Student: We have two sequences to start from, each numbered straight along its own chain, so the nanobody's numbers aren't a standard antibody scheme.
Target, an Hpt domain protein from Bythopirellula: MKSTYEASSVKQQHRTDMPDYDLNAALERLGGSRELLRDMIGFYLEDYTILLDRIEDAAEAGDPISLARSAHSLKGLASNFDATEVIEASDATTLAARKSVGLMPEKEIAALSHAASELAEHLQAELDDGEISE
Starting binder, a nanobody: QVQLVESGGGLVQAGGSLRLSCAASGFTSDINFMAWYRQAPGKEREWVAAIMWASGSTKYADSVKGRFTISRDNAKNTVYLQMNSLKPEDTAVYYCYVFGDGPYWGQGTQVTVSA

Predicted structure:
């Protein structure tokens, strides 16, 4: 009964204590609108790569003001879902950018990129679950 | 304190237009996004349109796509909703919503569309 156990594991993944985000809380903040929640997930999936590209471009240009601004914007997207790892990595990147004196915070940027991509995978899976996409 | 000042609601005949405004003030952090919701009597509140503050990206509910346009003035922290080709089913209280350091709701403005 491995497929039953895996199907139960998928259902229990919904109840796991630590996905890095909270869609129930997000839904409540959005006035119960599943349509807006779905569209906010879509905003994240579309925009996070744009913001990561801006972060990389700012780092290549040695522009800590643009770097901090773009990291802060990504925090805003992630805050819609209480995505703690992205929020914390964004804060670390923003702080490191503001303290930069010519060395861009590559470790913080890499951690942010990883966290943002992991959130994207999880949010895409939530859309594929079918409860939100309907 | 955080304040949302909504304006532009009223009574209009079907086919007409209205422009809603929502000015946000008193924020201690950057605005993440702004949105409009509406709630007709006896119905669930529904999302209408949203604009992401950083990217300027917009999204619309299917029921208003092509008729409503959300826009912003970043300098004034103000969002607008241009509502064209209004229909009686657009009758609702329209709420401004701002997400910044937390969620904030306006008090609502009545839009009534009559024949």
């Amino acid at each position: 009964m491995k497929s039953t156990y895996e199907a139960s594991s998928v259902k229990q993944q919904h109840r796991t204590d630590m996905p890095d985000y909270d869609l129930n809380a997000a839904l409540e903040r959005l006035g119960g609108s599943r349509e807006l929640l779905r569209d906010m997930i879509g905003f994240y999936l579309e925009d996070y790569t744009i913001l990561l590209d801006r972060i990389e471009d700012a780092a290549e240009a040695g522009d800590p003001i643009s770097l901090a601004r773009s990291a802060h914007s990504l925090k805003g997207l992630a805050s819609n879902f209480d995505a703690t790892e992205v929020i914390e990595a964004s804060d670390a990147t923003t702080l490191a950018a503001r303290k930069s004196v010519g060395l861009m915070p590559e470790k913080e940027i890499a951690a942010l990129s990883h966290a943002a991509s992991e959130l994207a995978e999880h949010l895409q899976a939530e859309l594929d679950d079918g409860e939100i996409s309907e | 304190q955080v304040q949302l000042v909504e304006s532009g609601g009223g009574l209009v005949q079907a086919g007409g237009s209205l422009r809603l405004s929502c000015a946000a003030s008193g924020f201690t952090s950057d605005i993440n996004f702004m949105a409009w919701y509406r709630q007709a009597p006896g119905k669930e509140r529904e999302w209408v349109a949203a604009i992401m503050w950083a990217s300027g990206s917009t999204k619309y509910a299917d029921s208003v796509k092509g008729r409503f346009t959300i826009s912003r003035d970043n300098a004034k922290n103000t969002v607008y909703l241009q509502m064209n080709s209004l229909k009686p089913e657009d009758t609702a209280v329209y709420y401004c919503y701002v997400f910044g350091d937390g969620p904030y709701w306006g008090q609502g403005t009545q839009v009534t569309v009559s024949a």
Where do they meet?

Tutor: Mostly on the target's helices. Leu30, Leu36, Met40 and Phe43 offer greasy surface, Glu35, Asp39, Glu46 and Asp47 add negative charge, and Gly76 and Asn80 lie on another stretch. From the binder, Trp47 packs on Glu35, Leu36 and Asp39, while Tyr37 hydrogen-bonds to the backbone of Leu30. All of this is computed: nobody has made or tested these binders, and every effect on binding is a prediction.

Student: The starting binder is our first reference, then. Its Lys59 packs on the target's Phe43 and forms a salt bridge with Glu46, while Tyr97 only grazes Arg29 and Leu30. So if I introduce K59Y/Y97L, does binding go down?

Tutor: No, it is predicted to hold steady, and the reference stays. The binder shifts in the model. Tyr59 now packs on Glu35, Leu36 and Asp39 and hydrogen-bonds to Asp39, while Leu97 has no lasting contact. The new contacts at 59 may make up for the lost salt bridge.

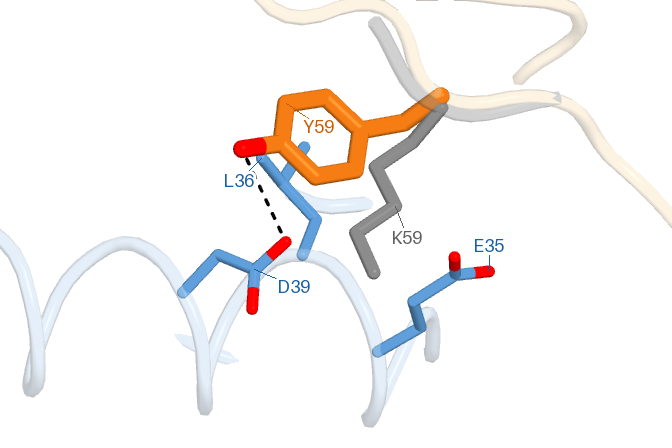
K59Y beside the target's Glu35, Leu36 and Asp39, with the old side chain gray, the new one orange, the target blue, and the old binder laid onto the new pose. These views use one predicted model apiece and draw its polar contacts as dashes; the text counts only contacts that most of the models share.

Student: Next, Asn32 hydrogen-bonds to the backbone of Gly76 and packs against that residue, and Phe99 packs on Asn80. Tell me whether N32D/F99M affects how the binder binds the target.

Tutor: It seems to: predicted binding weakens, so neither mutation is kept. The model gives no trustworthy placement for this candidate, so its new contacts can't be read. Asp32 brings a negative charge where a neutral side chain was hydrogen-bonding, which may hurt, but the pair doesn't separate the two mutations.

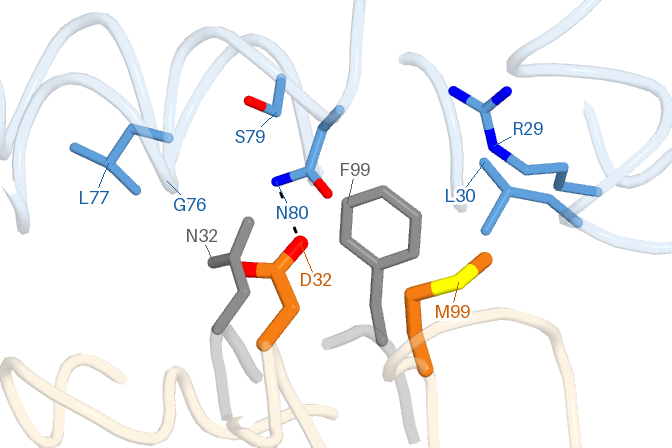
N32D and F99M, with the target's Arg29, Leu30, Gly76, Leu77, Ser79 and Asn80.

Student: Ala50 packs on Phe43, and Phe99 still sits on Asn80. How does A50R/F99V alter the way the binder recognises the target?

Tutor: Recognition is predicted to be essentially unchanged, and the reference stands. Arg50 gains salt bridges with Glu46 and Asp47, as its positive charge would suggest. But Val99 just brushes Gly76 and Asn80, and in the shifted pose Phe33 leaves Met40 and Trp47 leaves Glu35 and Leu36. Gains and losses may cancel.

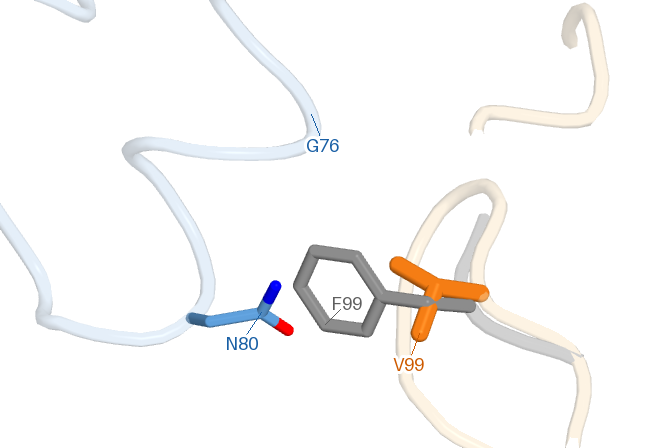
F99V near the target's Gly76 and Asn80, with the old binder laid onto the new pose.

Student: Phe33 packs on Met40, and Ser55 hydrogen-bonds to Asp47. Explain what F33M/S55T does to the binding of the binder.

Tutor: It is predicted to enhance binding, so this candidate becomes the reference, with Met33 and Thr55 carried forward. Met33 packs on both Met40 and Phe43. Thr55 keeps the hydrogen bond and also packs on Asp47, Ile50 and Leu51, and the backbone of the binder's Ala54 now hydrogen-bonds to the target's Arg54. Threonine's extra methyl group probably helps that packing, though the gain belongs to the pair.

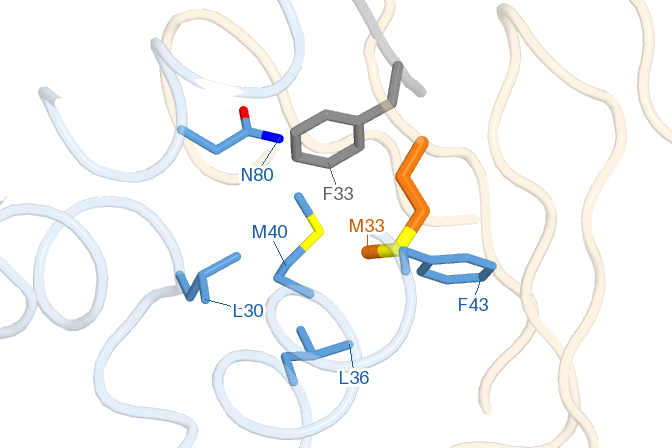
F33M, with the target's Leu30, Leu36, Met40, Phe43 and Asn80.

Student: Ala50 is still on Phe43, and Tyr97 still only skims Arg29 and Leu30. Suppose someone swapped in A50V/Y97W. Would that be an upgrade for binding?

Tutor: No, the prediction is more of a wash, and the reference is kept. Val50 reaches Leu36 as well as Phe43, and Trp97 packs on Leu30. The Ala54 backbone bond to Arg54 disappears, which may offset the added greasy contact.

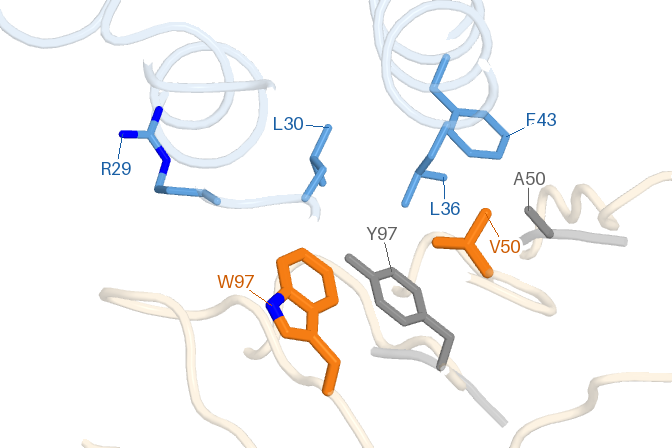
A50V and Y97W, with the target's Arg29, Leu30, Leu36 and Phe43.

Student: In this reference Ser57 packs on Phe43 and hydrogen-bonds to Asp47, and Pro103 lightly touches Arg29. If I introduce S57Y/P103R, does binding go down?

Tutor: Yes, it is predicted to drop a long way, and both mutations are dropped. There is no reliable pose to read. Tyrosine may be too bulky for position 57, and Arg103 would put a positive charge near the target's Arg29. Either could matter.

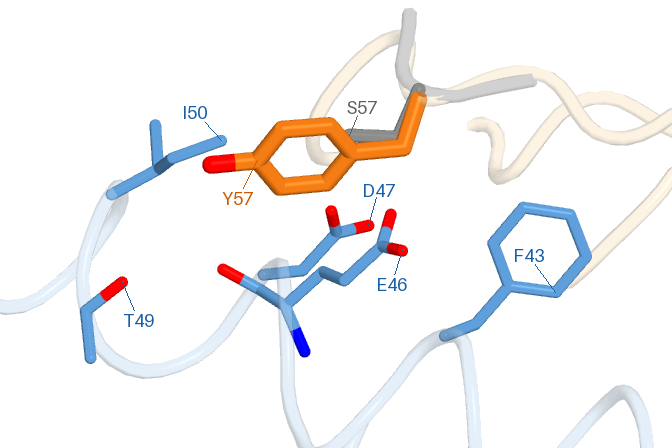
S57Y laid onto the earlier design's pose, with the target's Phe43, Glu46, Asp47, Thr49 and Ile50.

Student: Phe99 now packs on Arg29, Leu30, Met40 and Asn80, and Ser57 is as before. Does S57D/F99I affect how the binder binds the target?

Tutor: It seems to: binding is predicted to weaken, and the reference holds. The model again settles on no dependable pose. Asp57 would sit near Asp47, so repulsion between like charges is a plausible cause, but Ile99 came along with it.

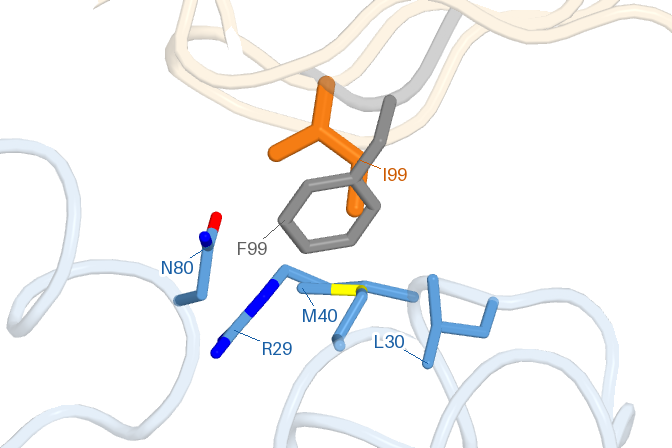
F99I, with the target's Arg29, Leu30, Met40 and Asn80.

Student: Then take Ser57, with its Phe43 packing and Asp47 hydrogen bond, down to glycine, and change Tyr97, which has little contact. How does S57G/Y97K alter recognition?

Tutor: Recognition is predicted to stay about the same, so the reference does too. Gly57 merely grazes Phe43 and loses the hydrogen bond, while Lys97 gains one to the backbone of Arg29. One polar contact may stand in for the other.

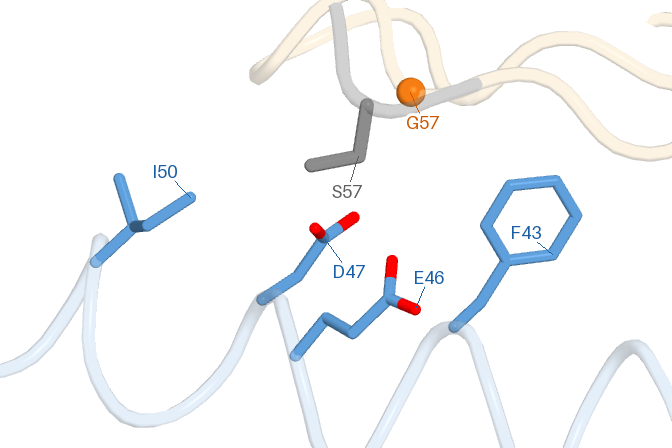
S57G, with the target's Phe43, Glu46, Asp47 and Ile50.

Student: Met52 packs on Phe43, Asp47 and Leu77. Thr55 hydrogen-bonds to Asp47 and packs on it, Ile50 and Leu51. Explain what M52E/T55R does to binding.

Tutor: It is predicted to impair binding, and the reference is unchanged. No pose is clear enough to show new contacts. Glu52 would place a negative charge among greasy residues and close to Asp47, a likely problem, though Arg55 may contribute.

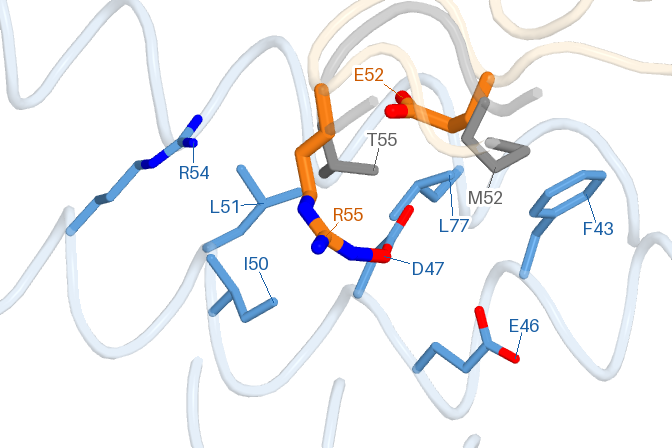
T55R and M52E, with the target's Phe43, Glu46, Asp47, Ile50, Leu51, Arg54 and Leu77.

Student: Ile51 has no steady contact with the target, and Phe99 keeps its four partners, Arg29, Leu30, Met40 and Asn80. Would I51H/F99I be an upgrade?

Tutor: No, predicted binding is roughly level, and the reference remains. His51 doesn't touch the target steadily either, and Ile99 keeps only Asn80. Since Ile99 is tolerated here, Asp57 looks the likelier culprit in the earlier S57D/F99I candidate.

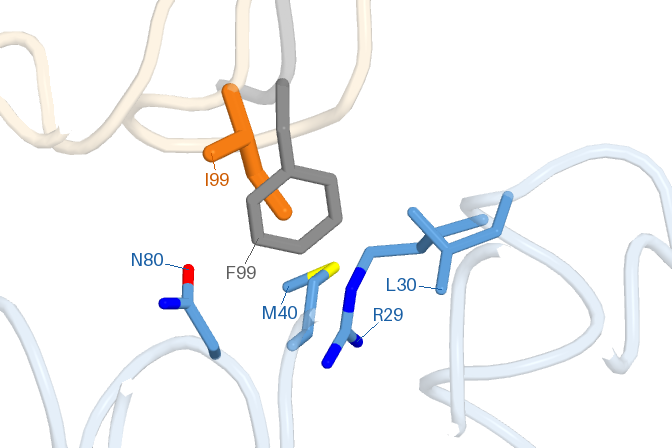
F99I in this candidate, with the target's Arg29, Leu30, Met40 and Asn80.

Student: Ile51 and Gly100 both lack steady target contacts. So if I introduce I51M/G100L, does binding go down?

Tutor: No, it is predicted to go up, and by a large margin. Met51 and Leu100 enter the reference. The contacts don't explain it: Met51 only brushes Phe43, Leu100 touches nothing steadily, Met33 loses Phe43 and Met52 loses Leu77.

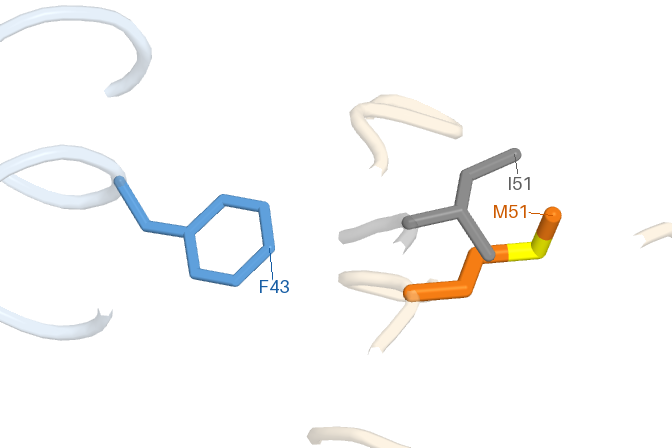
I51M near the target's Phe43.

Student: In the new reference, Met33 packs on Met40, and Thr55 hydrogen-bonds to Asp47 and packs on it and Leu51. Tell me whether M33F/T55G affects binding.

Tutor: It seems to: binding is predicted to weaken severely, so Met33 and Thr55 stay. Phe33 packs on Leu36, Met40 and Phe43, and Phe99 gains Ser79. But Gly55 hardly meets Asp47, and hydrogen bonds from Asp30 to His72 and from Asn32 to the backbone of Gly76 vanish, as does Lys59's packing on Gly42. Lost polar contacts may outweigh the added packing.

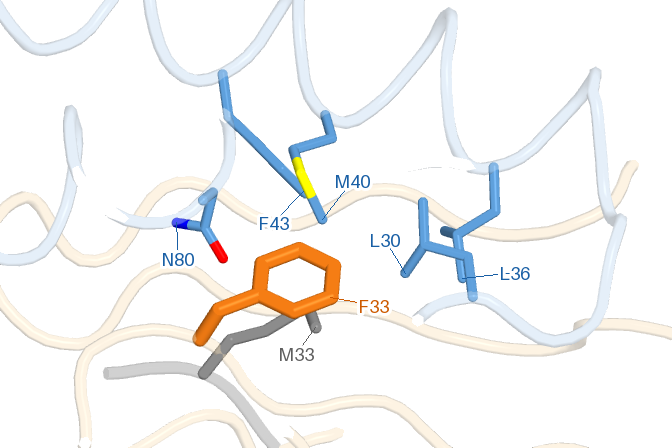
M33F, with the target's Leu30, Leu36, Met40, Phe43 and Asn80.

Student: Met51 and Thr58 each make slight contact with Phe43. How does M51I/T58A alter the way the binder recognises the target?

Tutor: Recognition is predicted to improve, and this candidate is the new reference. Position 51 returns to its original isoleucine, Ala58 comes in, and Leu100 remains. Ile51 has no steady contact and Ala58 touches Phe43 as lightly as Thr58 did, so the contacts leave the gain unexplained.

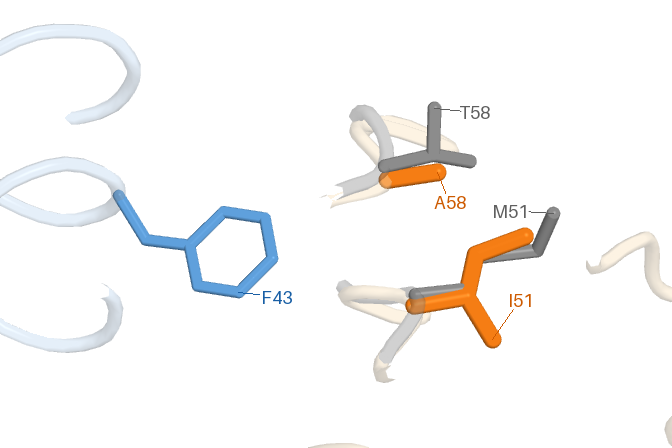
T58A and M51I near the target's Phe43.

Student: Ser57 packs on Phe43 and hydrogen-bonds to Asp47, and Pro103 now packs on Arg29. What does S57T/P103G do to binding?

Tutor: It is predicted to impair binding badly, and the reference stays put. Thr57 keeps both of serine's contacts, but Gly103 loses Arg29. Lys59 also leaves Gly42, and Trp105 leaves Gly31. The missing proline side chain is the likelier cause, though the pair doesn't prove it.

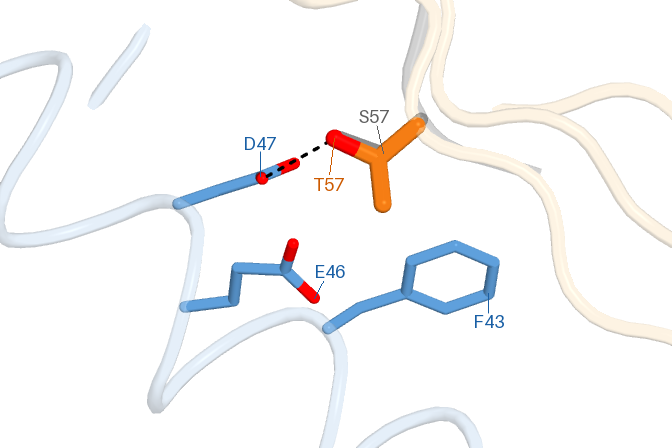
S57T, with the target's Phe43, Glu46 and Asp47.

Student: Asn32 packs on Gly76 and hydrogen-bonds to its backbone and to Asn80, while Met33 packs on Met40. Suppose someone swapped in N32S/M33W. An upgrade?

Tutor: No, a steep downgrade by prediction, and neither is kept. Trp33 packs on Leu30, Leu36 and Met40 and hydrogen-bonds to Asn80, yet Ser32 merely skims Gly76, Leu77 and Asn80. Met52 trades Met40 for Leu77, Tyr97 loses its hydrogen bond to the backbone of Arg29, and Trp105 loses Gly31. Serine is shorter than asparagine, which may explain the lost hydrogen bonds.

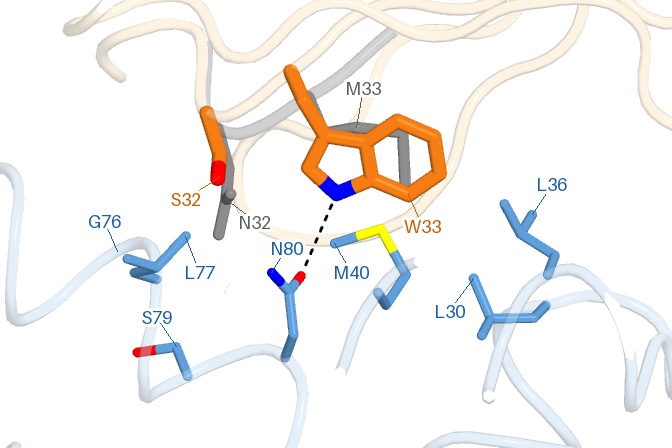
M33W and N32S, with the target's Leu30, Leu36, Met40, Gly76, Leu77, Ser79 and Asn80.

Student: Tyr97 hydrogen-bonds to the backbone of Arg29, and Phe99 packs on Arg29 and Asn80. If I introduce Y97F/F99I, does binding go down?

Tutor: No, it is predicted to go up, and both mutations join the reference. Phe97 packs on Leu30, Ile99 lightly touches Leu30 and Asn80, and Trp105 loses Gly31. Greasy Phe97 suits Leu30, but that may be only part of the reason, since other contacts are lost.

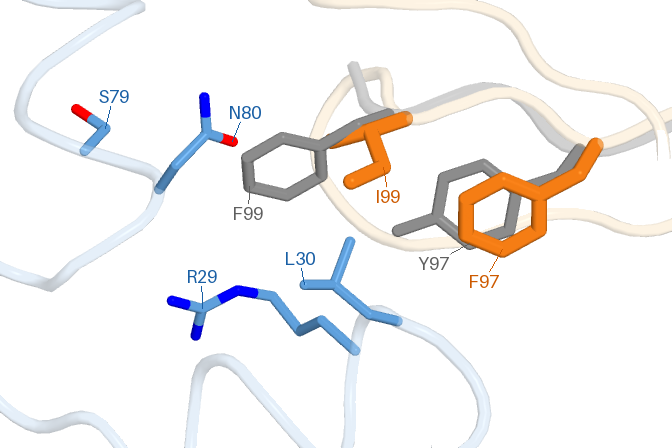
F99I and Y97F, with the target's Arg29, Leu30, Ser79 and Asn80.

Student: Which candidate ends up best overall?

Tutor: That last one, predicted to bind far better than the starting binder. It differs by F33M/S55T/T58A/Y97F/F99I/G100L.
Final binder: QVQLVESGGGLVQAGGSLRLSCAASGFTSDINMMAWYRQAPGKEREWVAAIMWATGSAKYADSVKGRFTISRDNAKNTVYLQMNSLKPEDTAVYYCFVILDGPYWGQGTQVTVSA

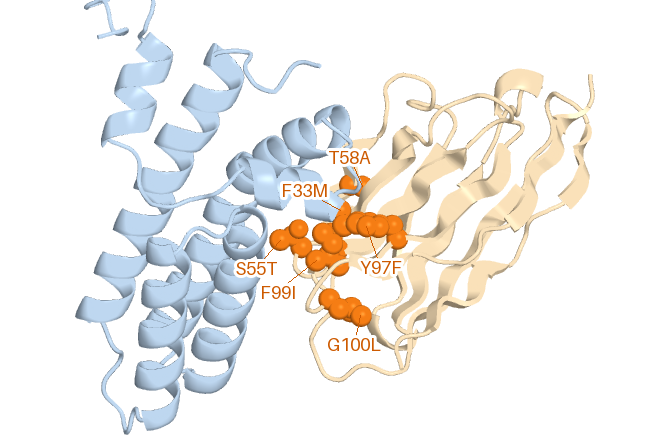
The whole final complex, with the target pale blue, the binder pale orange, and the side chains that differ from the start as orange spheres.

Student: So what does this target want from a binder?

Tutor: The predictions favor greasy side chains over its greasy patch: Trp47 on Leu36, Met52 on Met40 and Phe43, and Phe97 on Leu30. Position 97 is forgiving, though, and so is 50, where valine and arginine both roughly match alanine. At 33, methionine looks best; the larger Phe and Trp add packing but come in losing pairs.

Around the patch, polar groups need matching. Asn32 serves Gly76 and Asn80, and both replacements, Asp and Ser, appear in weaker candidates. Thr55 suits Asp47, while Gly and Arg there coincide with losses. Lys59 pairs with Glu46, though tyrosine did about as well in the starting binder. Position 57 favors something small: serine works and glycine is tolerated. Pro103 seems worth keeping against Arg29, since both candidates without it fall far.

Student: And what should I avoid?

Tutor: Added negative charge near Glu46 and Asp47, as with Asp57 or Glu52, and bulk at 57. Most of these mutations were paired, so hold the lessons loosely. The gains that came with changes at 51, 58 and 100 also warn that target contacts alone don't account for everything predicted here.